# Side-chain changes in a nanobody against ribosomal protein uL18

The starting design was a 119-residue nanobody modelled against the strands and neighbouring loops of bacterial uL18, a protein of the large ribosomal subunit. All structures and outcomes here came from computation, not from experiment.

Target sequence: MINELKRKKERRARVKRGLKKKIRGTPERPRLCVYRSNKHIYAQVIDDTRGHTLAAASSLEKDIPAGTKMEISREVGRRVAQRALAANVTKVVFDRNAYKYHGRVKALAEGAREGGLQF

Starting binder, numbered sequentially rather than by an antibody scheme: QWQLVESGGGLVQAGGSLRLSCTASGFTYEIIYMGWYRQTAGNEREWVAFIIDYDLTRYADSVKGRFTISRDNAKNTVYLQMNSLKPEDTAVYYCATLTLDRGVTEQYWGQGTPVTVSS

Here is the predicted structure of the unmutated complex.
Amino acid sequence: MINELKRKKERRARVKRGLKKKIRGTPERPRLCVYRSNKHIYAQVIDDTRGHTLAAASSLEKDIPAGTKMEISREVGRRVAQRALAANVTKVVFDRNAYKYHGRVKALAEGAREGGLQF
Amino acid sequence: QWQLVESGGGLVQAGGSLRLSCTASGFTYEIIYMGWYRQTAGNEREWVAFIIDYDLTRYADSVKGRFTISRDNAKNTVYLQMNSLKPEDTAVYYCATLTLDRGVTEQYWGQGTPVTVSS
């Protein structure tokens, strides 16, 4: 009896934690999300209500200038922002995809702000 | 004319495996992203997995540890190995790709391959 009440309370606490905010883009404020590997970084601006990508950029693009991984990440951020603005997107919600806001992720975000995105 | 052709869907019992494939052809611009989405009737398309290059893979939480995405050396064919299938994985699976044309991103969808997981 007492054990069942305790388990019920613990399950409810887990459900509340599982309902943590998930970052979701809308047409009015799409999601700028970042994905990173050891060698490359990728960003896209997504309308989650349609599963539609409005802008994207990556370090795999052929004309990415040579530079450090940080410099390349900043350039990817600038490019995704410029492409988003060309698609009439100025405001986004930033999804760092559980990465720390540091290093290449931070550089990309700074590049995106330099390119005109607000978040 | 571009094509995205999915194959490998079908009927399978819970606990079984399927391997989906998607071949992209006829694209004149660089493909920077290949991935899988799924959809049940009356619901939004749900992202499942994507791959950029050889080493940047991501999975939805609902499929981590059970599904594996991979890409061949041509980089225009993507595979989704689906293991330990559950009835909840029943859906139409769509291949998706993004191309980049001089700063414009375009997203393309296959026609879908149905997967049914019976209990």
């Amino acid at each position: 009896m007492i054990n069942e009440l305790k388990r019920k309370k613990e399950r409810r606490a887990r459900v509340k934690r599982g309902l943590k905010k998930k970052i979701r883009g809308t047409p009015e404020r799409p999601r700028l999300c970042v994905y990173r590997s050891n060698k490359h970084i990728y960003a896209q601006v997504i309308d989650d209500t349609r599963g539609h990508t409005l802008a994207a950029a990556s370090s795999l693009e052929k004309d990415i200038p040579a530079g450090t991984k940080m410099e390349i990440s900043r350039e990817v951020g600038r490019r995704v922002a410029q492409r988003a603005l060309a698609a009439n997107v100025t405001k986004v919600v930033f999804d760092r995809n559980a990465y720390k806001y540091h290093g290449r992720v931070k550089a990309l975000a700074e590049g995106a702000r330099e390119g005109g995105l607000q978040f | 004319q571009w094509q995205l052709v999915e194959s490998g869907g079908g009927l399978v019992q819970a606990g079984g495996s399927l391997r989906l494939s998607c071949t992209a052809s006829g694209f004149t611009y660089e493909i920077i992203y290949m991935g899988w989405y799924r959809q049940t009737a009356g619901n939004e398309r749900e992202w499942v997995a994507f791959i950029i290059d050889y080493d940047l893979t991501r999975y939805a939480d609902s499929v981590k540890g059970r599904f594996t995405i991979s890409r061949d050396n041509a980089k225009n064919t993507v595979y989704l190995q689906m293991n330990s299938l559950k009835p909840e994985d029943t859906a139409v699976y769509y291949c998706a790709t993004l191309t980049l044309d001089r700063g414009v991103t375009e997203q393309y969808w296959g026609q879908g391959t149905p997967v049914t997981v019976s209990s």

The binder's Ile32 and Tyr33 in CDR1 and Ile52 in CDR2 gathered around target Tyr42. Also in CDR2, Phe50, Leu56 and Arg58 lay against target Tyr35. In CDR3, Leu98, Leu100 and Thr105 met target Thr53, Glu61 and Ala55 respectively, while Gln107 hydrogen-bonded to the Thr53 backbone. Framework Glu44 formed a salt bridge with target Arg24.

Step 1. Swapping in G103I gave a stronger predicted binder. In CDR3, glycine had only grazed target Arg83, whereas isoleucine brushed both Arg83 and Ala86 on a helix, and the backbone of binder Asp101 gained a hydrogen bond to Arg83. With so little direct contact, isoleucine may have helped by steadying the loop. The change was kept.

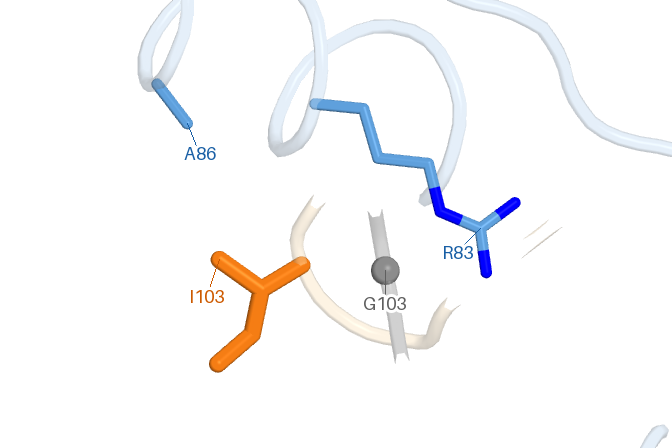
G103I beside target Arg83 and Ala86, with the old side chain gray, the new one orange and target residues blue. The close-ups each come from a single predicted structure, whose polar contacts are dashed; the text follows the consensus of the predictions, so the two can differ.

Step 2. Once Q107K was introduced, predicted binding became far weaker. Gln107 had hydrogen-bonded to the backbone of target Thr53, and the lysine variant could not be placed reliably. An amide can both donate and accept hydrogen bonds, which probably suited this strand better than a charged amine.

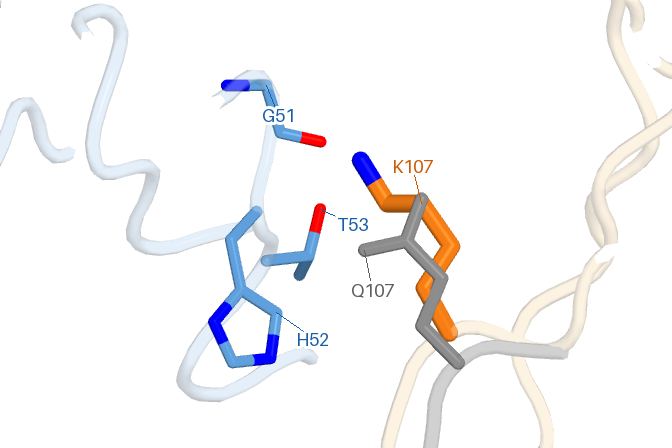
Q107K overlaid on the earlier pose, near target Gly51, His52 and Thr53.

Step 3. Consider L56D, which worsened modelled binding. Leu56 in CDR2 had rested against target Tyr35, Arg36 and Ser37, and no dependable pose emerged with aspartate. A short, charged side chain was likely a poor substitute for that nonpolar packing.

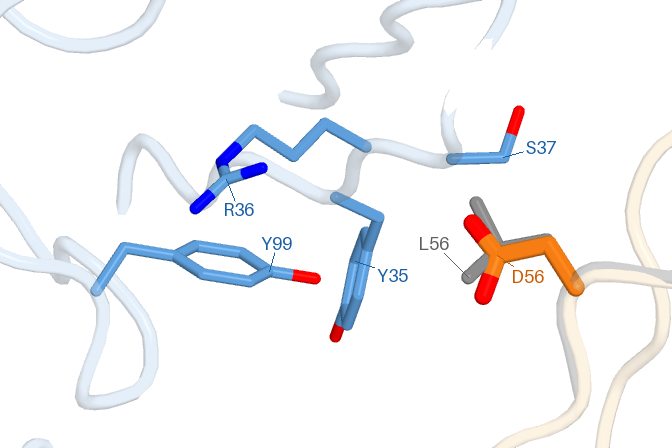
L56D overlaid on the earlier pose, near target Tyr35, Arg36 and Ser37.

Step 4. Carrying T105V and Q107T, the binder was predicted to be far weaker than the best design so far. These CDR3 positions had hydrogen-bonded to the target backbone, Thr105 at Ala56 and Gln107 at Thr53. The variant's placement was uncertain, and this step alone could not divide the blame.

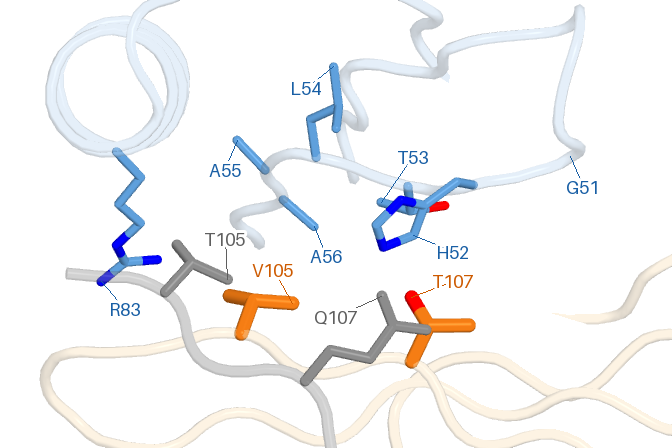
T105V and Q107T beside target Gly51 through Ala56.

Step 5. The R102G change seemed to hurt predicted binding. Arg102 in CDR3 had only skimmed target Asp63 and Arg83, and the variant had no trustworthy pose, so contacts explained little. Glycine may have made the loop too flexible.

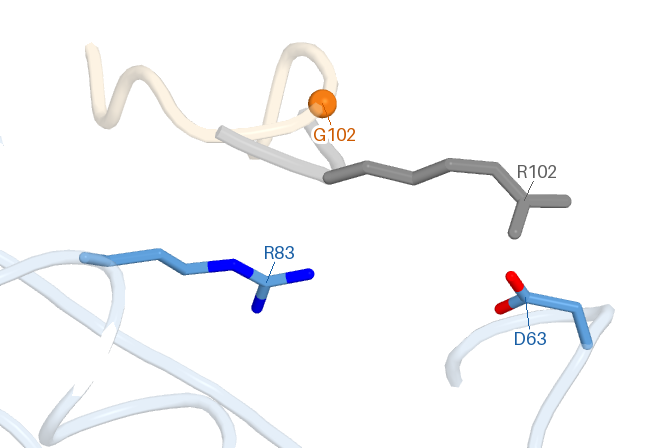
R102G near target Asp63 and Arg83.

Step 6. Let's talk about T105I, which badly hurt computed binding. Thr105 had nestled against target Ala55 and Ala56, bonding to the latter's backbone. Isoleucine removed the hydroxyl and added bulk, perhaps too much so close to the strand, and the binder's position became uncertain.

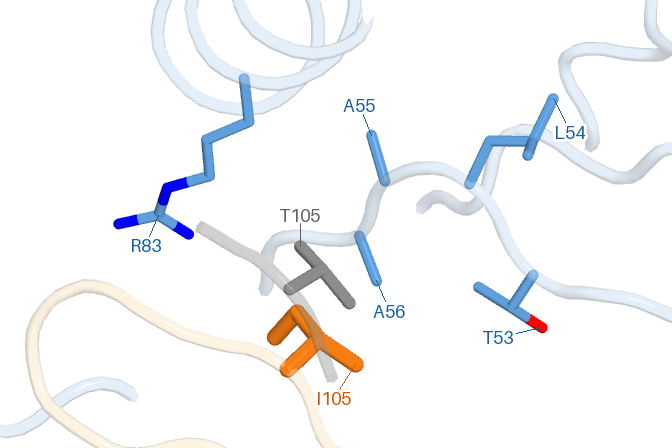
T105I beside target Thr53 through Ala56.

Step 7. Swapping in I103M left a weaker predicted binder. Ile103 had touched target Arg83 and Ala86 only lightly, and methionine gave no reliable pose to compare. Isoleucine's branching near the backbone may have mattered more than nonpolar character alone.

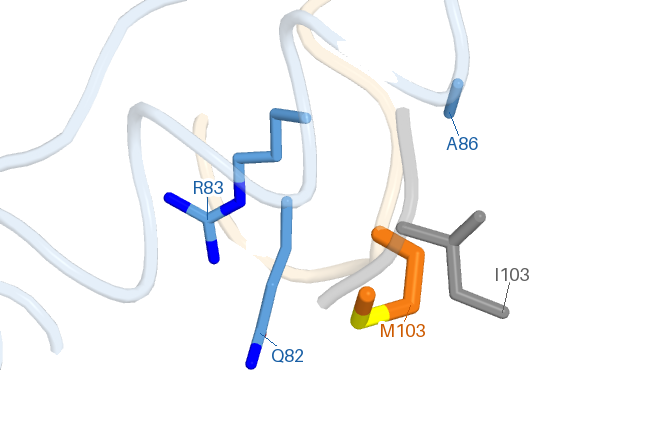
I103M near target Gln82, Arg83 and Ala86.

Step 8. Once Y33T was introduced, the modelled binder became much weaker. The CDR1 tyrosine had leaned on target Tyr42. Threonine probably lacked the reach and broad surface to replace that aromatic contact, and the variant found no convincing placement.

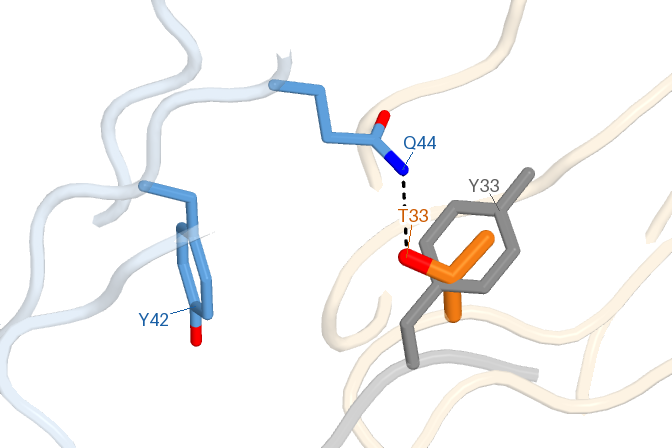
Y33T beside target Tyr42 and Gln44.

Step 9. Consider L100R, which sharply worsened predicted binding. Leu100 in CDR3 had covered target Ala56, Ala57 and Glu61. Arginine could in principle pair with the glutamate, but no dependable pose supported that. The two alanines likely favored a compact, nonpolar neighbour.

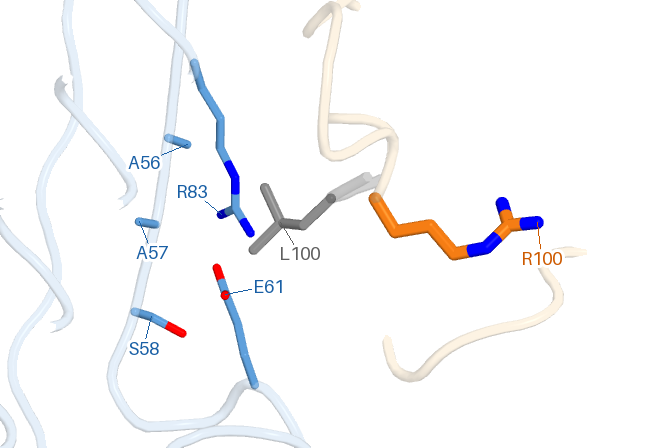
L100R near target Ala56, Ala57 and Glu61.

Step 10. With L98W, the binder was expected to be far weaker than the best design so far. Leu98 in CDR3 had sat against target Thr53. The variant could not be positioned with confidence, possibly because tryptophan's double ring needed more room than the strand allowed.

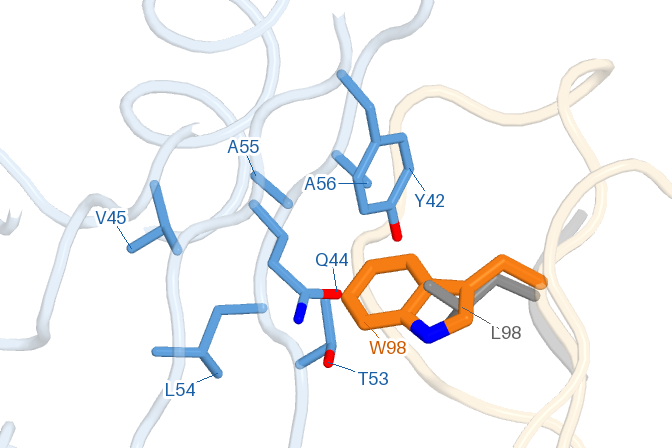
L98W overlaid on the earlier pose, near target Tyr42, Gln44 and Thr53.

Step 11. The R102H change appeared to weaken computed binding. As with glycine, the pose was uncertain, and arginine's faint contacts with target Asp63 and Arg83 offered no clear explanation. Its length or positive charge may have contributed something that both replacements lacked.

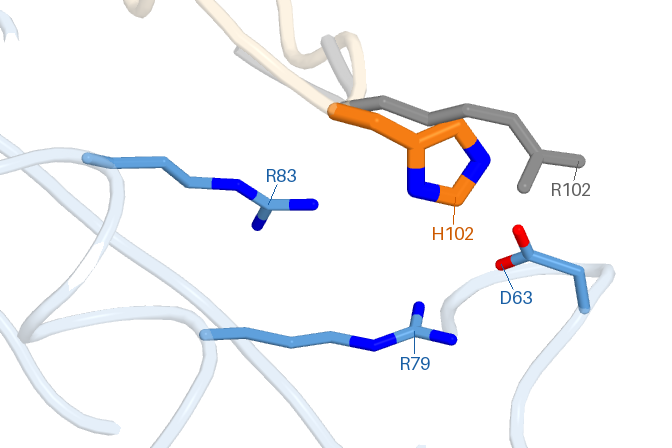
R102H near target Asp63, Arg79 and Arg83.

Step 12. Let's turn to L98N, which greatly hurt predicted binding. Leucine's contact with target Thr53 gave way to an unreliable pose. Since small, polar asparagine and bulky tryptophan both fared poorly, the site seemed to prefer a medium-sized nonpolar side chain.

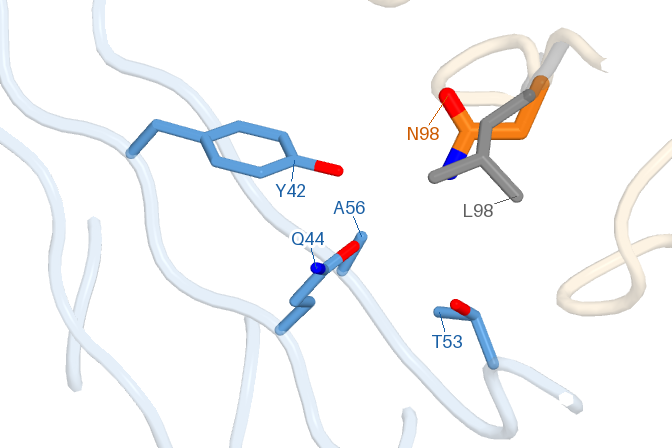
L98N overlaid on the earlier pose, near target Tyr42, Gln44 and Thr53.

Step 13. Swapping in Y54P and R58E produced a far stronger predicted binder, and both CDR2 changes were kept. Neither tyrosine nor proline at 54 made steady target contact. Glu58 still lay against target Tyr35 but lacked arginine's hydrogen bond to target Tyr99. Binder Phe50, Ile52 and Leu56 gained contacts with target Tyr42, Leu60 and His40 respectively, while binder Thr105 lost its packing against Ala56. Proline restricts the backbone and may have reshaped CDR2, though this step could not credit either change alone.

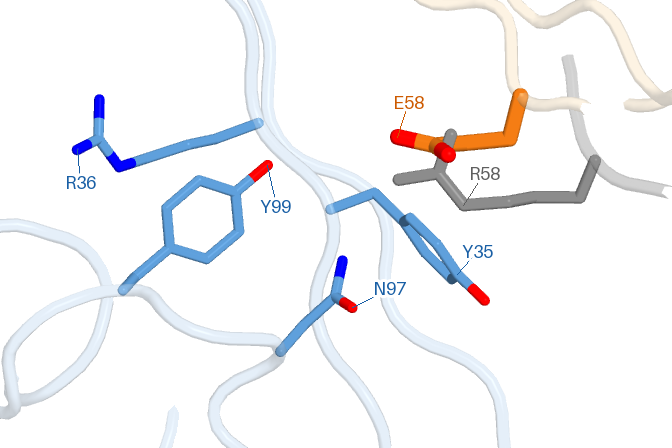
R58E near target Tyr35, Arg36 and Tyr99.

Step 14. Once T105V was introduced, modelled binding became tighter, and the change was kept. Valine stayed against target Ala55 but gave up the hydrogen bond to the Ala56 backbone. Binder Gln107 gained a hydrogen bond to target Thr53, while binder Leu56 and Leu100 slipped from target Ser37 and Glu61. A nonpolar group of threonine's size apparently suited the alanine surface. This cast suspicion on Q107T in step 4, although CDR2 had changed since.

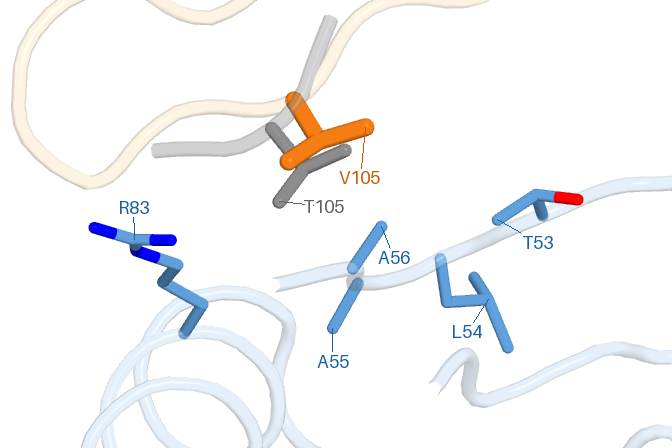
T105V beside target Thr53 through Ala56.

Step 15. Consider L56T, which made predicted binding much worse. Leu56 now rested against target His40, and the threonine variant had no reliable placement. As with aspartate, a shorter, more polar side chain probably could not supply leucine's packing.

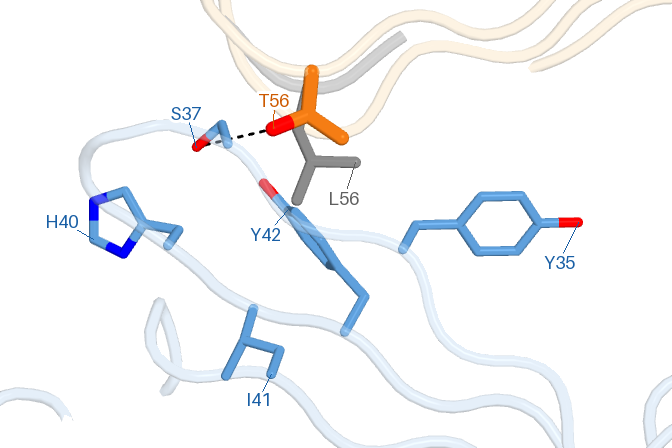
L56T near target Tyr35, Ser37 and His40.

Step 16. Carrying L98Q and R102M, the binder was computed to be far weaker than the best design so far. Like their predecessors, Gln98 met target Thr53 and Met102 grazed target Arg83. However, binder Asp55 lost its salt bridge to target Lys39, and binder Gln107 its bond to the Thr53 backbone. Both changed positions had been sensitive before, so either could have been responsible.

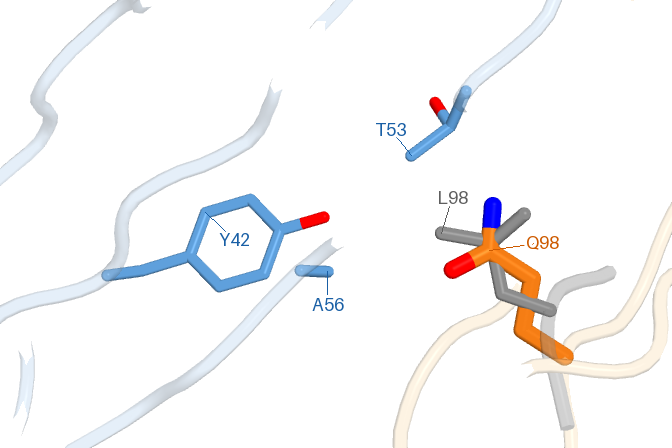
L98Q near target Tyr42, Thr53 and Ala56.

Step 17. The E58L change seemed to hurt modelled binding severely. Leucine kept the contact with target Tyr35 and added Tyr42, while binder Tyr33 bonded to target Thr53 and binder Trp47 reached Tyr35. But binder Phe50 lost both target tyrosines, and the salt bridge to target Lys39 disappeared. Leucine may have displaced more valuable contacts than it created.

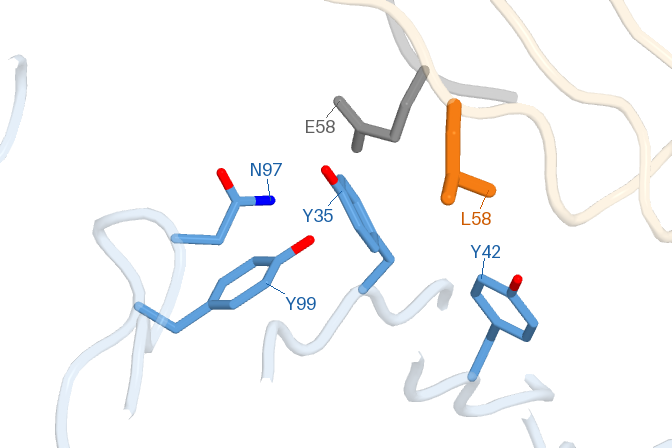
E58L near target Tyr35, Tyr42 and Tyr99.

Step 18. Let's look at V105L, which greatly weakened predicted binding. Leucine spread beyond target Ala55 to Thr53 and Ala56, and binder Leu56 regained target Ser37. Yet binder Gln107 lost its contact with target His52 and a hydrogen bond to Thr53. As with isoleucine, extra bulk probably crowded CDR3 against the strand.

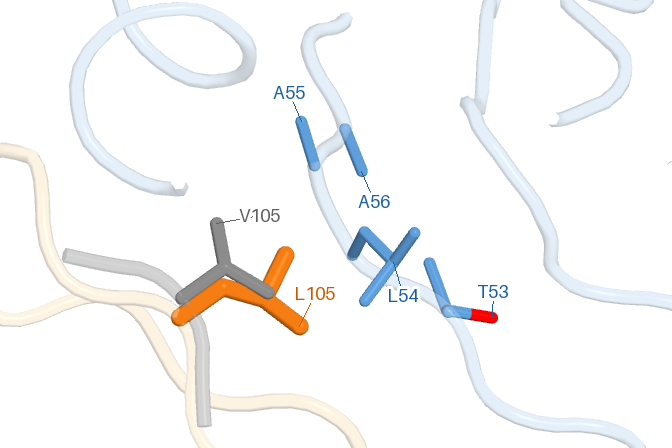
V105L beside target Thr53 through Ala56.

Step 19. Swapping in E58R gave a stronger predicted binder, and the restored arginine was kept. It lay against target Tyr35 as glutamate had, but also hydrogen-bonded to target Tyr99 and the Arg36 backbone, likely thanks to its reach and multiple donors. Binder Leu56 and Leu100 recovered target Ser37 and Glu61, and the binder's Arg102 backbone bonded to target Arg83. This suggested that Y54P had driven the gain in step 13.

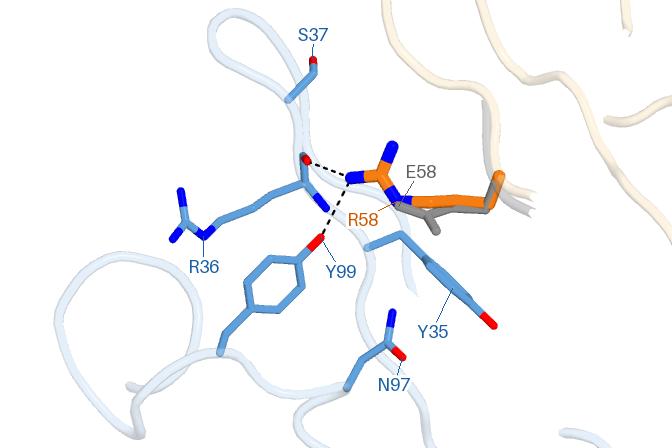
E58R near target Tyr35, Arg36 and Tyr99.

The best design overall came from step 19. It differed from the start by Y54P, G103I and T105V, had a confidently modelled interface, and was predicted to bind far better.

Final binder: QWQLVESGGGLVQAGGSLRLSCTASGFTYEIIYMGWYRQTAGNEREWVAFIIDPDLTRYADSVKGRFTISRDNAKNTVYLQMNSLKPEDTAVYYCATLTLDRIVVEQYWGQGTPVTVSS

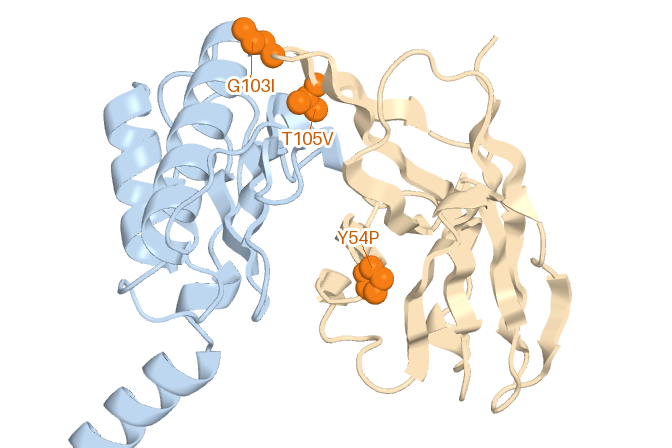
The final complex, with the target pale blue, the binder pale orange and side chains that differ from the start as orange spheres.

For this target, the predictions favored a binder that covered two patches. Around target Tyr35 and Tyr42, they preferred aromatic Tyr33, nonpolar Leu56 and hydrogen-bonding Arg58 on the binder, supported by Phe50, Ile52 and the Asp55 salt bridge to target Lys39. Along target Gly51 to Ala57, they preferred binder leucines at 98 and 100, a compact valine at 105, and Gln107 bonding to the backbone. At the binder's margins they favored Arg102, Ile103 and probably Pro54, perhaps for loop shape. They disfavored shrinking Tyr33, adding bulk at 98 or 105, replacing the interface leucines with polar residues, and gaining local packing at the expense of neighbouring hydrogen bonds and salt bridges.